# Fitting a minibinder to TrkA

A lone tyrosine, offering both an aromatic ring and a hydrogen-bonding hydroxyl, sits on a strand of our target, the RCK C-terminal domain of the potassium uptake protein TrkA from Haemophilus influenzae.

Target sequence: KNVATLRHGIAEAIEIVAHGNVNTSNIVGRKIGELRLPMGIIIGALLRGNDVIIARRQVIIEEGDHIVIYLSDKKNVPEIEKLFQP

Starting minibinder, 70 residues: SIDFSERVFRFKEKLKSEGESRRAISKLKRLVLDYIEFLREKGKFSPSDSFMSEENAKELLRIVAEVLSQ

Backbone model:
């Protein structure tokens, strides 16, 4: 049993699908560079239809984007999933 | 560099099937994770950053296009 040796900072990448619009979502319609994400959370890429878009500050998130997010600590996944939901 | 557009085209063609789209997402997640971990290990990414530099983004795109076109 390794409960006492829990590994902090185990990084993870997750996928979240952007839903909603500028009126219902915290992220749809916003530029990636304008998002204020918690420390250790990095947007890496988006899959938009057939296009892979690497996250750059000027990229605007659209409804239906599959957003690939890096987390330095996978324990924060539930928090980030809530942030990216409408 | 001269075949980059062809690699992107091949990737897009593969995404038309649902199974290929799921595989592409899995690979993309792994590539993003590994690349950002590499940048952090080299001291090229601070904990406060929320996205990578233009230079690193271009490099990652090249890697993604190559891997996902195979």
């Amino acid at each position: 049993k390794n409960v006492a040796t829990l590994r902090h900072g185990i990084a993870e990448a997750i996928e979240i699908v952007a839903h909603g619009n500028v009126n219902t979502s915290n992220i749809v319609g916003r530029k990636i560079g304008e998002l204020r994400l918690p420390m250790g959370i990095i947007i890496g890429a988006l899959l938009r239809g057939n296009d892979v878009i690497i996250a750059r500050r000027q990229v605007i998130i659209e409804e239906g984007d599959h957003i690939v997010i890096y987390l330095s600590d996978k324990k924060n996944v539930p928090e980030i999933e809530k942030l990216f939901q409408p | 560099s001269i075949d980059f557009s062809e690699r992107v085209f091949r990737f897009k063609e593969k995404l038309k099937s649902e199974g290929e789209s799921r595989r592409a997402i899995s690979k993309l997640k792994r590539l993003v994770l590994d690349y950002i971990e590499f940048l952090r290990e080299k001291g090229k990414f601070s904990p406060s950053d929320s996205f990578m530099s233009e230079e690193n983004a271009k490099e990652l795109l090249r890697i993604v296009a190559e891997v996902l076109s195979q």

Every structure and binding effect described here is computed rather than measured. Each step edits the incumbent, the best design so far.

## The first helix and its neighbours

Step 1. Arg40, in the binder's first helix, lies against target Tyr70 and hydrogen-bonds to it. What does R40S do?

Prediction: The variant is predicted to bind more weakly, so the incumbent stays. Ser40 makes no lasting contact, probably because it is too short to reach the tyrosine.

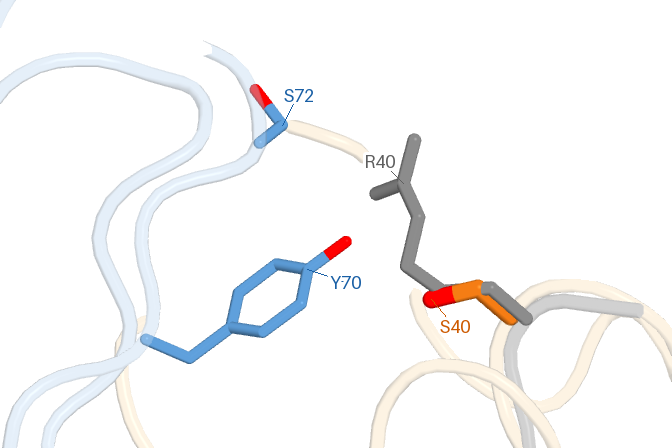
R40S beside target Tyr70 and Ser72, with the old side chain gray, the new one orange and target residues blue. Dashes in these pictures mark polar contacts in a single prediction; a bond that most other predictions lack is treated as absent in the text.

Step 2. Binder Lys29 rests on target Ala13, Ile14 and Val68, while Leu60, in the binder's second helix, meets target Ile54. How does K29I+L60Q fare?

Prediction: It is predicted to bind far more weakly and is discarded. The pose shifts, with Ile29 on target Leu47 and Val68 and Gln60 still on target Ile54. Losing lysine's reach or putting a polar amide against a hydrophobic partner could each be responsible.

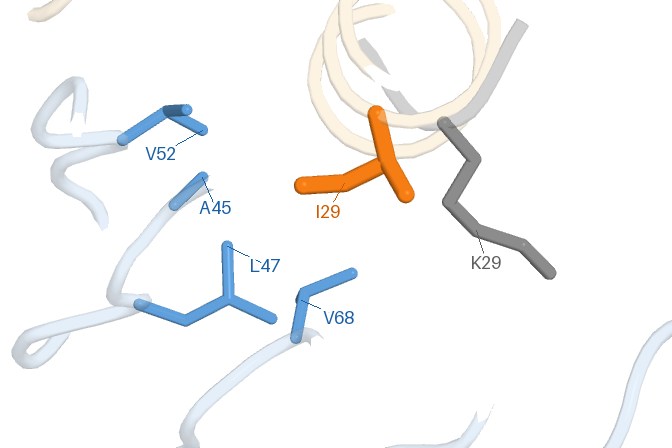
K29I near target Ala45, Leu47, Val52 and Val68, with the old binder laid onto the new pose.

Step 3. Binder loop residue Ser50 shares a backbone hydrogen bond with target Ile43. What follows from R40Y+S50F, which also replaces the arginine on target Tyr70?

Prediction: Predicted binding is about the same, and the incumbent stays. Tyr40 leans on target Tyr70 and Phe50 on target Met39, but both positions lose their hydrogen bonds. New packing may offset that loss.

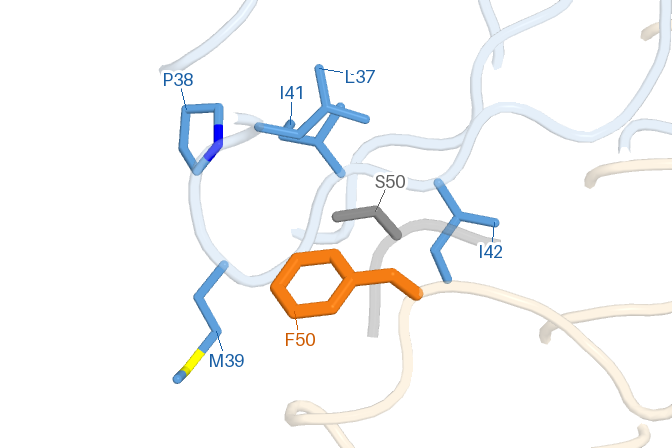
S50F near target Leu37, Pro38, Met39, Ile41 and Ile42.

Step 4. Binder Ile25, in the first helix, nestles against target Glu15, Leu47 and His66. What if it changes along with the arginine on target Tyr70, in I25E+R40V?

Prediction: The pair is predicted to bind more weakly and is dropped. In a shifted pose, Glu25 only grazes target Leu47, and Val40 touches target Tyr70 without a hydrogen bond. Either loss could matter.

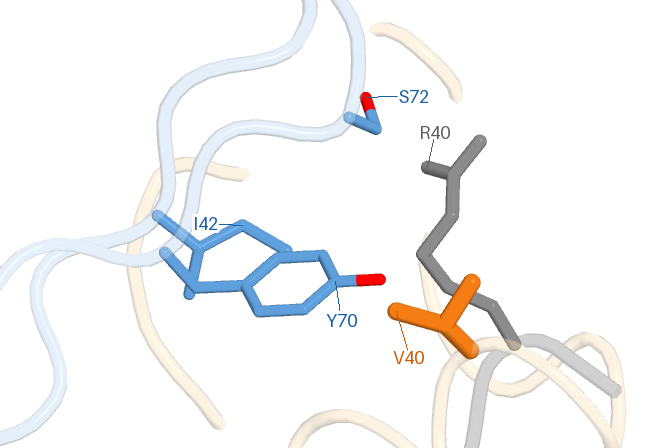
R40V near target Ile42, Tyr70 and Ser72.

## The loop between the helices

Step 5. Binder Asp49 only brushes target Ile41 and Ile42. What comes of D49I?

Prediction: This design is predicted to bind far more weakly, leaving the incumbent in place. No reliable pose emerges, so contacts cannot explain the result. Aspartate may help shape the loop.

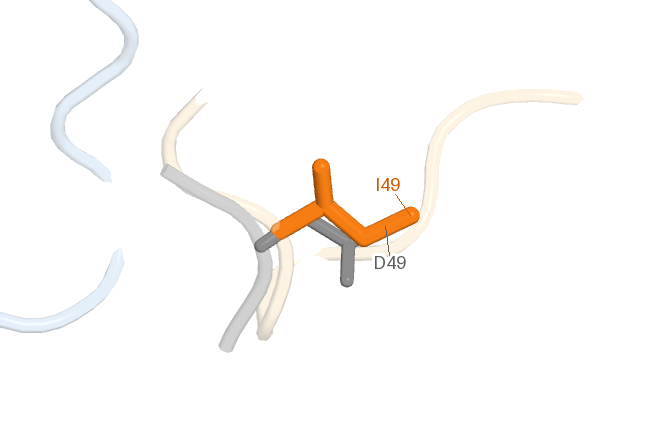
D49I, with no target residue close enough to draw.

Step 6. Binder Phe51 lies against target Ile32, Gly33 and Arg57. How does F51V compare?

Prediction: It is predicted to bind slightly more tightly and becomes the incumbent. Val51 touches target Ile32, Ala55 and Arg57, where a compact hydrophobic group may fit a little more easily.

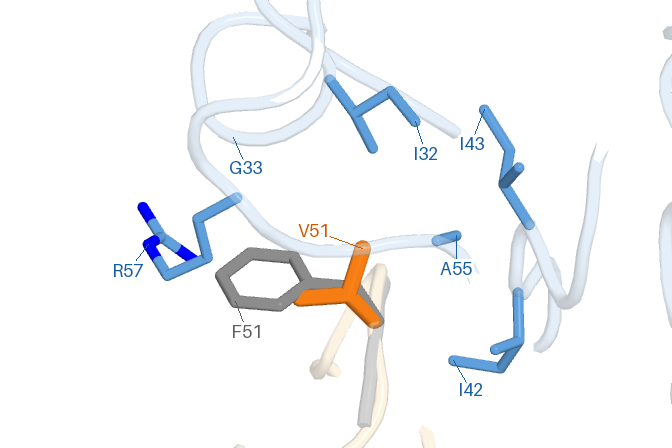
F51V near target Ile32, Gly33, Ala55 and Arg57.

## Across the target's strands and flanking loops

Step 7. Binder Glu37, in the first helix, contacts target Tyr70 through packing and a hydrogen bond. What is the effect of E37I?

Prediction: Little changes in predicted binding, and the edit is not kept. Ile37 scarcely reaches the tyrosine, while binder Arg22 gains a salt bridge to target Glu15. The original hydrogen bond seems dispensable.

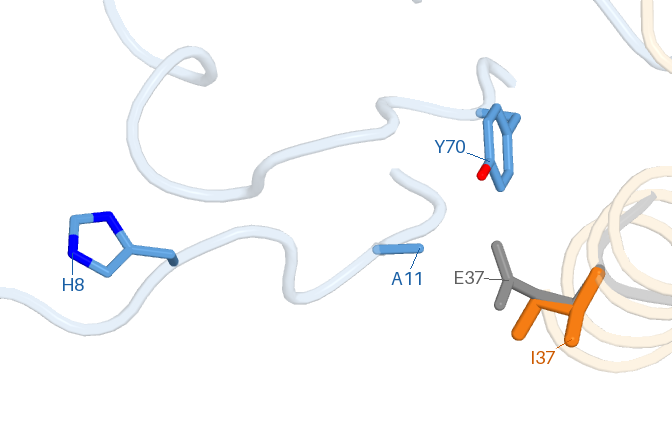
E37I near target His8, Ala11 and Tyr70.

Step 8. Binder Leu61, in the second helix, sits on target Ile54. What about E37H+L61M, again replacing the glutamate beside target Tyr70?

Prediction: Modelled binding is roughly level, so the incumbent stands. The pose shifts: His37 hydrogen-bonds to target Tyr70 and also touches target Leu6, His8 and Ile10, while Met61 spans target Ile54 and Arg56. Contacts lost elsewhere may cancel these gains.

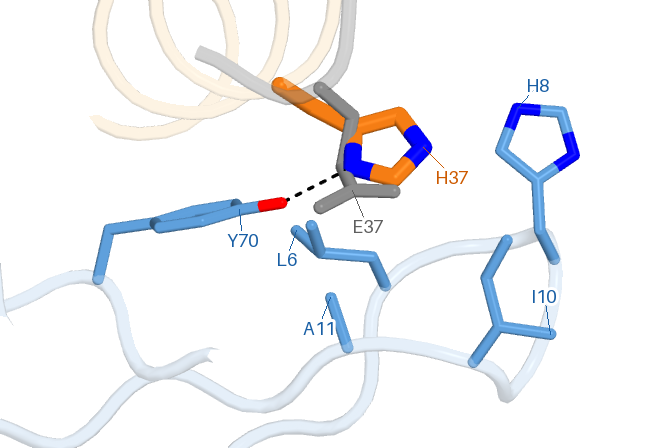
E37H near target Leu6, His8, Ile10 and Tyr70.

Step 9. Phe11, on the binder's strand, touches target Val52, and Glu54, in its second helix, forms a salt bridge with target Arg56. Where does F11G+E54D lead?

Prediction: The variant is predicted to bind about as tightly and is set aside. Asp54 keeps the bridge, and Gly11 makes a backbone hydrogen bond with target Ile54. Backbone pairing may compensate for the missing ring.

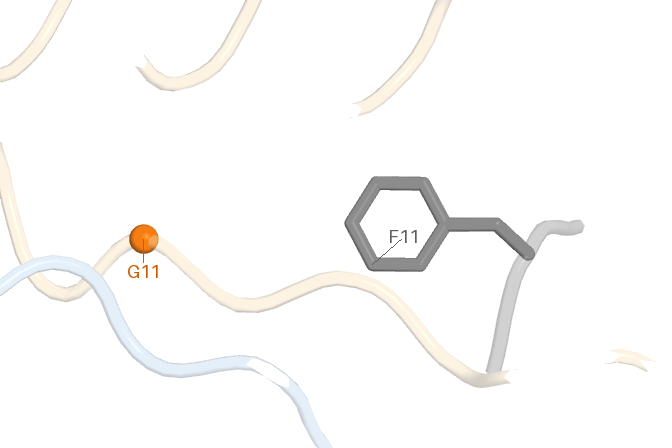
F11G, with the old binder laid onto the new pose and no target residue close enough to draw.

Step 10. Binder Leu33, in the first helix, meets target Ala11, Glu12 and Tyr70. Binder Ser50 touches target Leu37 and pairs with the backbone of target Ile43. What does L33F+S50W do?

Prediction: The design is predicted to bind more tightly and takes over as incumbent. Both positions keep their contacts. Phe33 adds target Ala13, while Trp50 covers target Gly33 and hydrogen-bonds to the backbone of target Ile32. Tryptophan's ring NH, which phenylalanine lacked in step 3, may suit this site, though neither edit is tested alone.

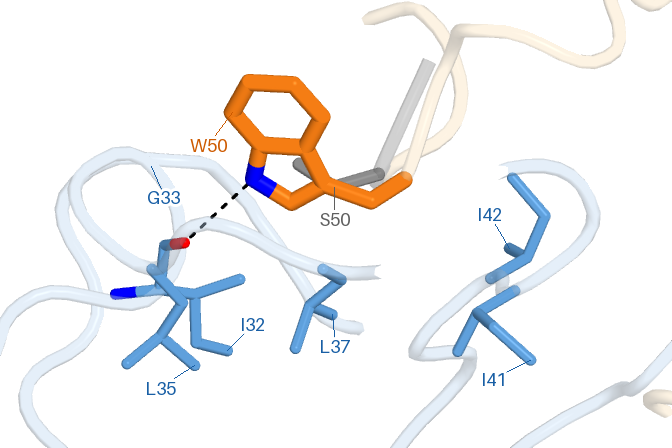
S50W near target Ile32, Gly33, Leu35 and Leu37.

Step 11. Binder Ile25 still lies against target Glu15, Leu47 and His66. What happens with I25E alone?

Prediction: It is predicted to bind far more weakly, so isoleucine stays. Glu25 touches target Leu47 but brings its negative charge close to target Glu15. Repulsion and the cost of burying a charge are likely causes, consistent with step 4.

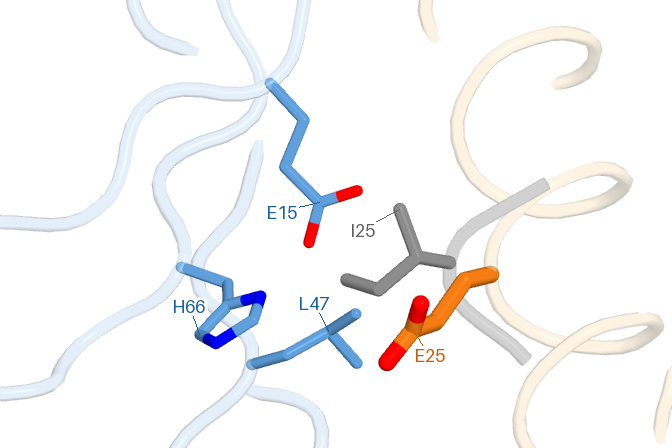
I25E near target Glu15, Leu47 and His66.

Step 12. Binder Trp50 contacts target Ile32, Gly33, Leu37 and Ile43, and Val64, in the binder's second helix, touches target Val52. How does W50S+V64F fare?

Prediction: The incumbent holds, as this pair is predicted to bind far more weakly. Ser50 retains only the backbone bond to target Ile43, and Phe64 remains on target Val52. Losing tryptophan plausibly hurts, but crowding by phenylalanine could too.

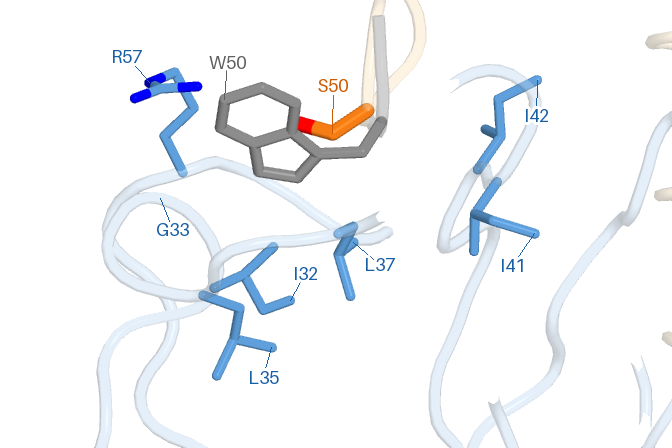
W50S near target Ile32, Gly33, Leu35 and Leu37.

Step 13. Binder loop residue Glu13 has a backbone hydrogen bond with target Asn50, and Ser21, in the binder's first helix, just skims target Leu47. What results from E13A+S21R?

Prediction: This variant is predicted to bind more tightly, and both edits carry forward. Ala13 pairs backbone to backbone with target Asn50, Arg21 settles on target Leu47, and binder Phe9 replaces binder Arg7 in pairing with target Ile54. Arginine's long hydrocarbon stem or a better-seated strand may help, though the edits' contributions cannot be separated.

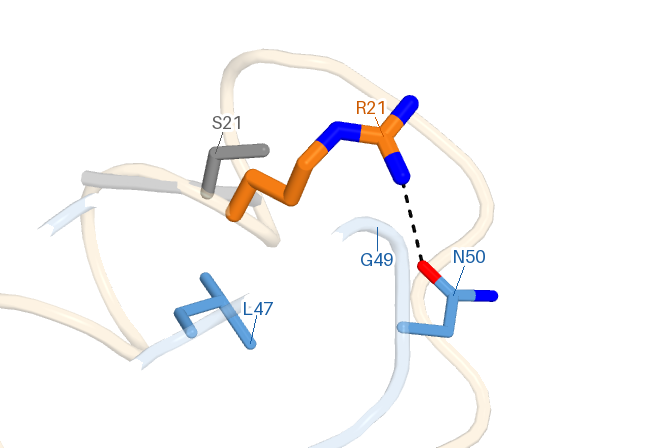
S21R near target Leu47, Gly49 and Asn50.

Step 14. Binder Val32, in the first helix, sits over target Gly44 and Val68. What does V32Y bring?

Prediction: The design is predicted to bind more weakly, and valine stays. Tyr32 hydrogen-bonds to the backbone of target Gly44 and touches target Ala45, which binder Leu28 no longer reaches. The ring probably disrupts the helix's close fit.

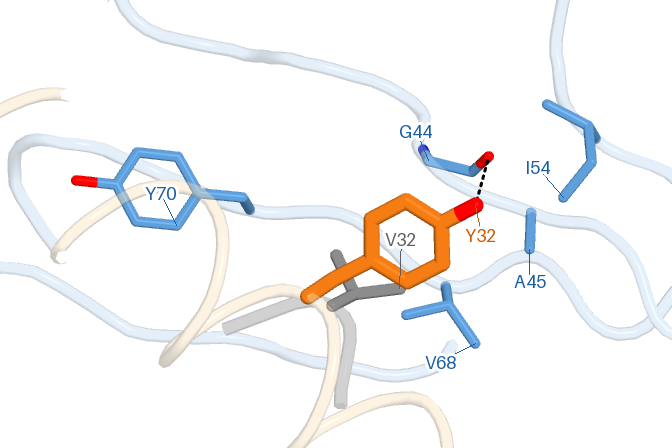
V32Y near target Gly44, Ala45 and Val68.

Step 15. Binder loop residue Arg7 lightly contacts target Arg56 and Gln58, and binder Glu54 rests against that same target arginine. How does R7Q+E54K compare?

Prediction: Computed binding is essentially unchanged, so the incumbent remains. Gln7 has no persistent contact, and Lys54 hardly meets target Arg56. A new salt bridge from binder Glu6 to that arginine may compensate.

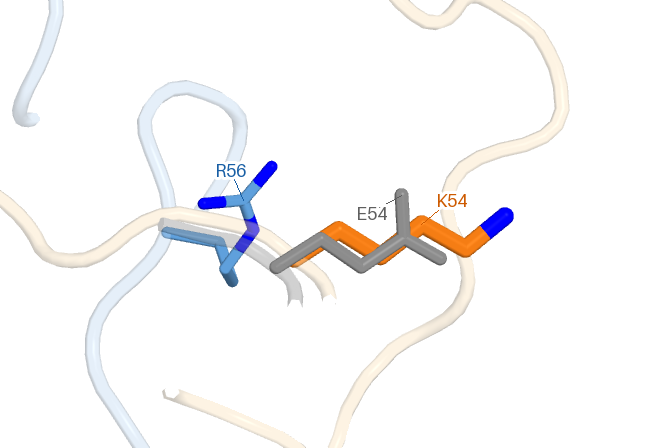
E54K near target Arg56.

## The whole interface

The best design carries E13A+S21R+L33F+S50W+F51V. It is predicted to bind far more tightly than the start, with a confidently modelled interface.

Final sequence: SIDFSERVFRFKAKLKSEGERRRAISKLKRLVFDYIEFLREKGKFSPSDWVMSEENAKELLRIVAEVLSQ

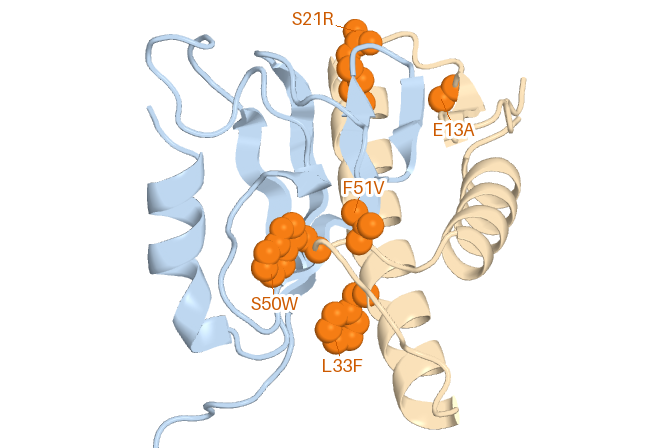
The final complex, with the target pale blue, the binder pale orange and side chains that differ from the start as orange spheres.

The predictions favor a first helix that fits closely on the target's strands, with hydrophobic Ile25 against target Leu47, compact Val32 over target Gly44, and a long side chain such as Arg40 reaching target Tyr70. The binder's strand pairs with the backbone of target Val52 and Ile54, which its second helix covers with aliphatic Leu60, Leu61 and Val64.

In the binder's loop, they favor keeping Asp49 and, slightly, valine at 51. Aromatic Phe33 with Trp50 is favored as a pair, as is Ala13 with Arg21. Binder positions 37 and 54 appear tolerant.

The binder edits to avoid, by these predictions, are a negative charge at 25, a bulky ring at 32, serine at 40 and isoleucine at 49, along with the pairs K29I+L60Q and W50S+V64F.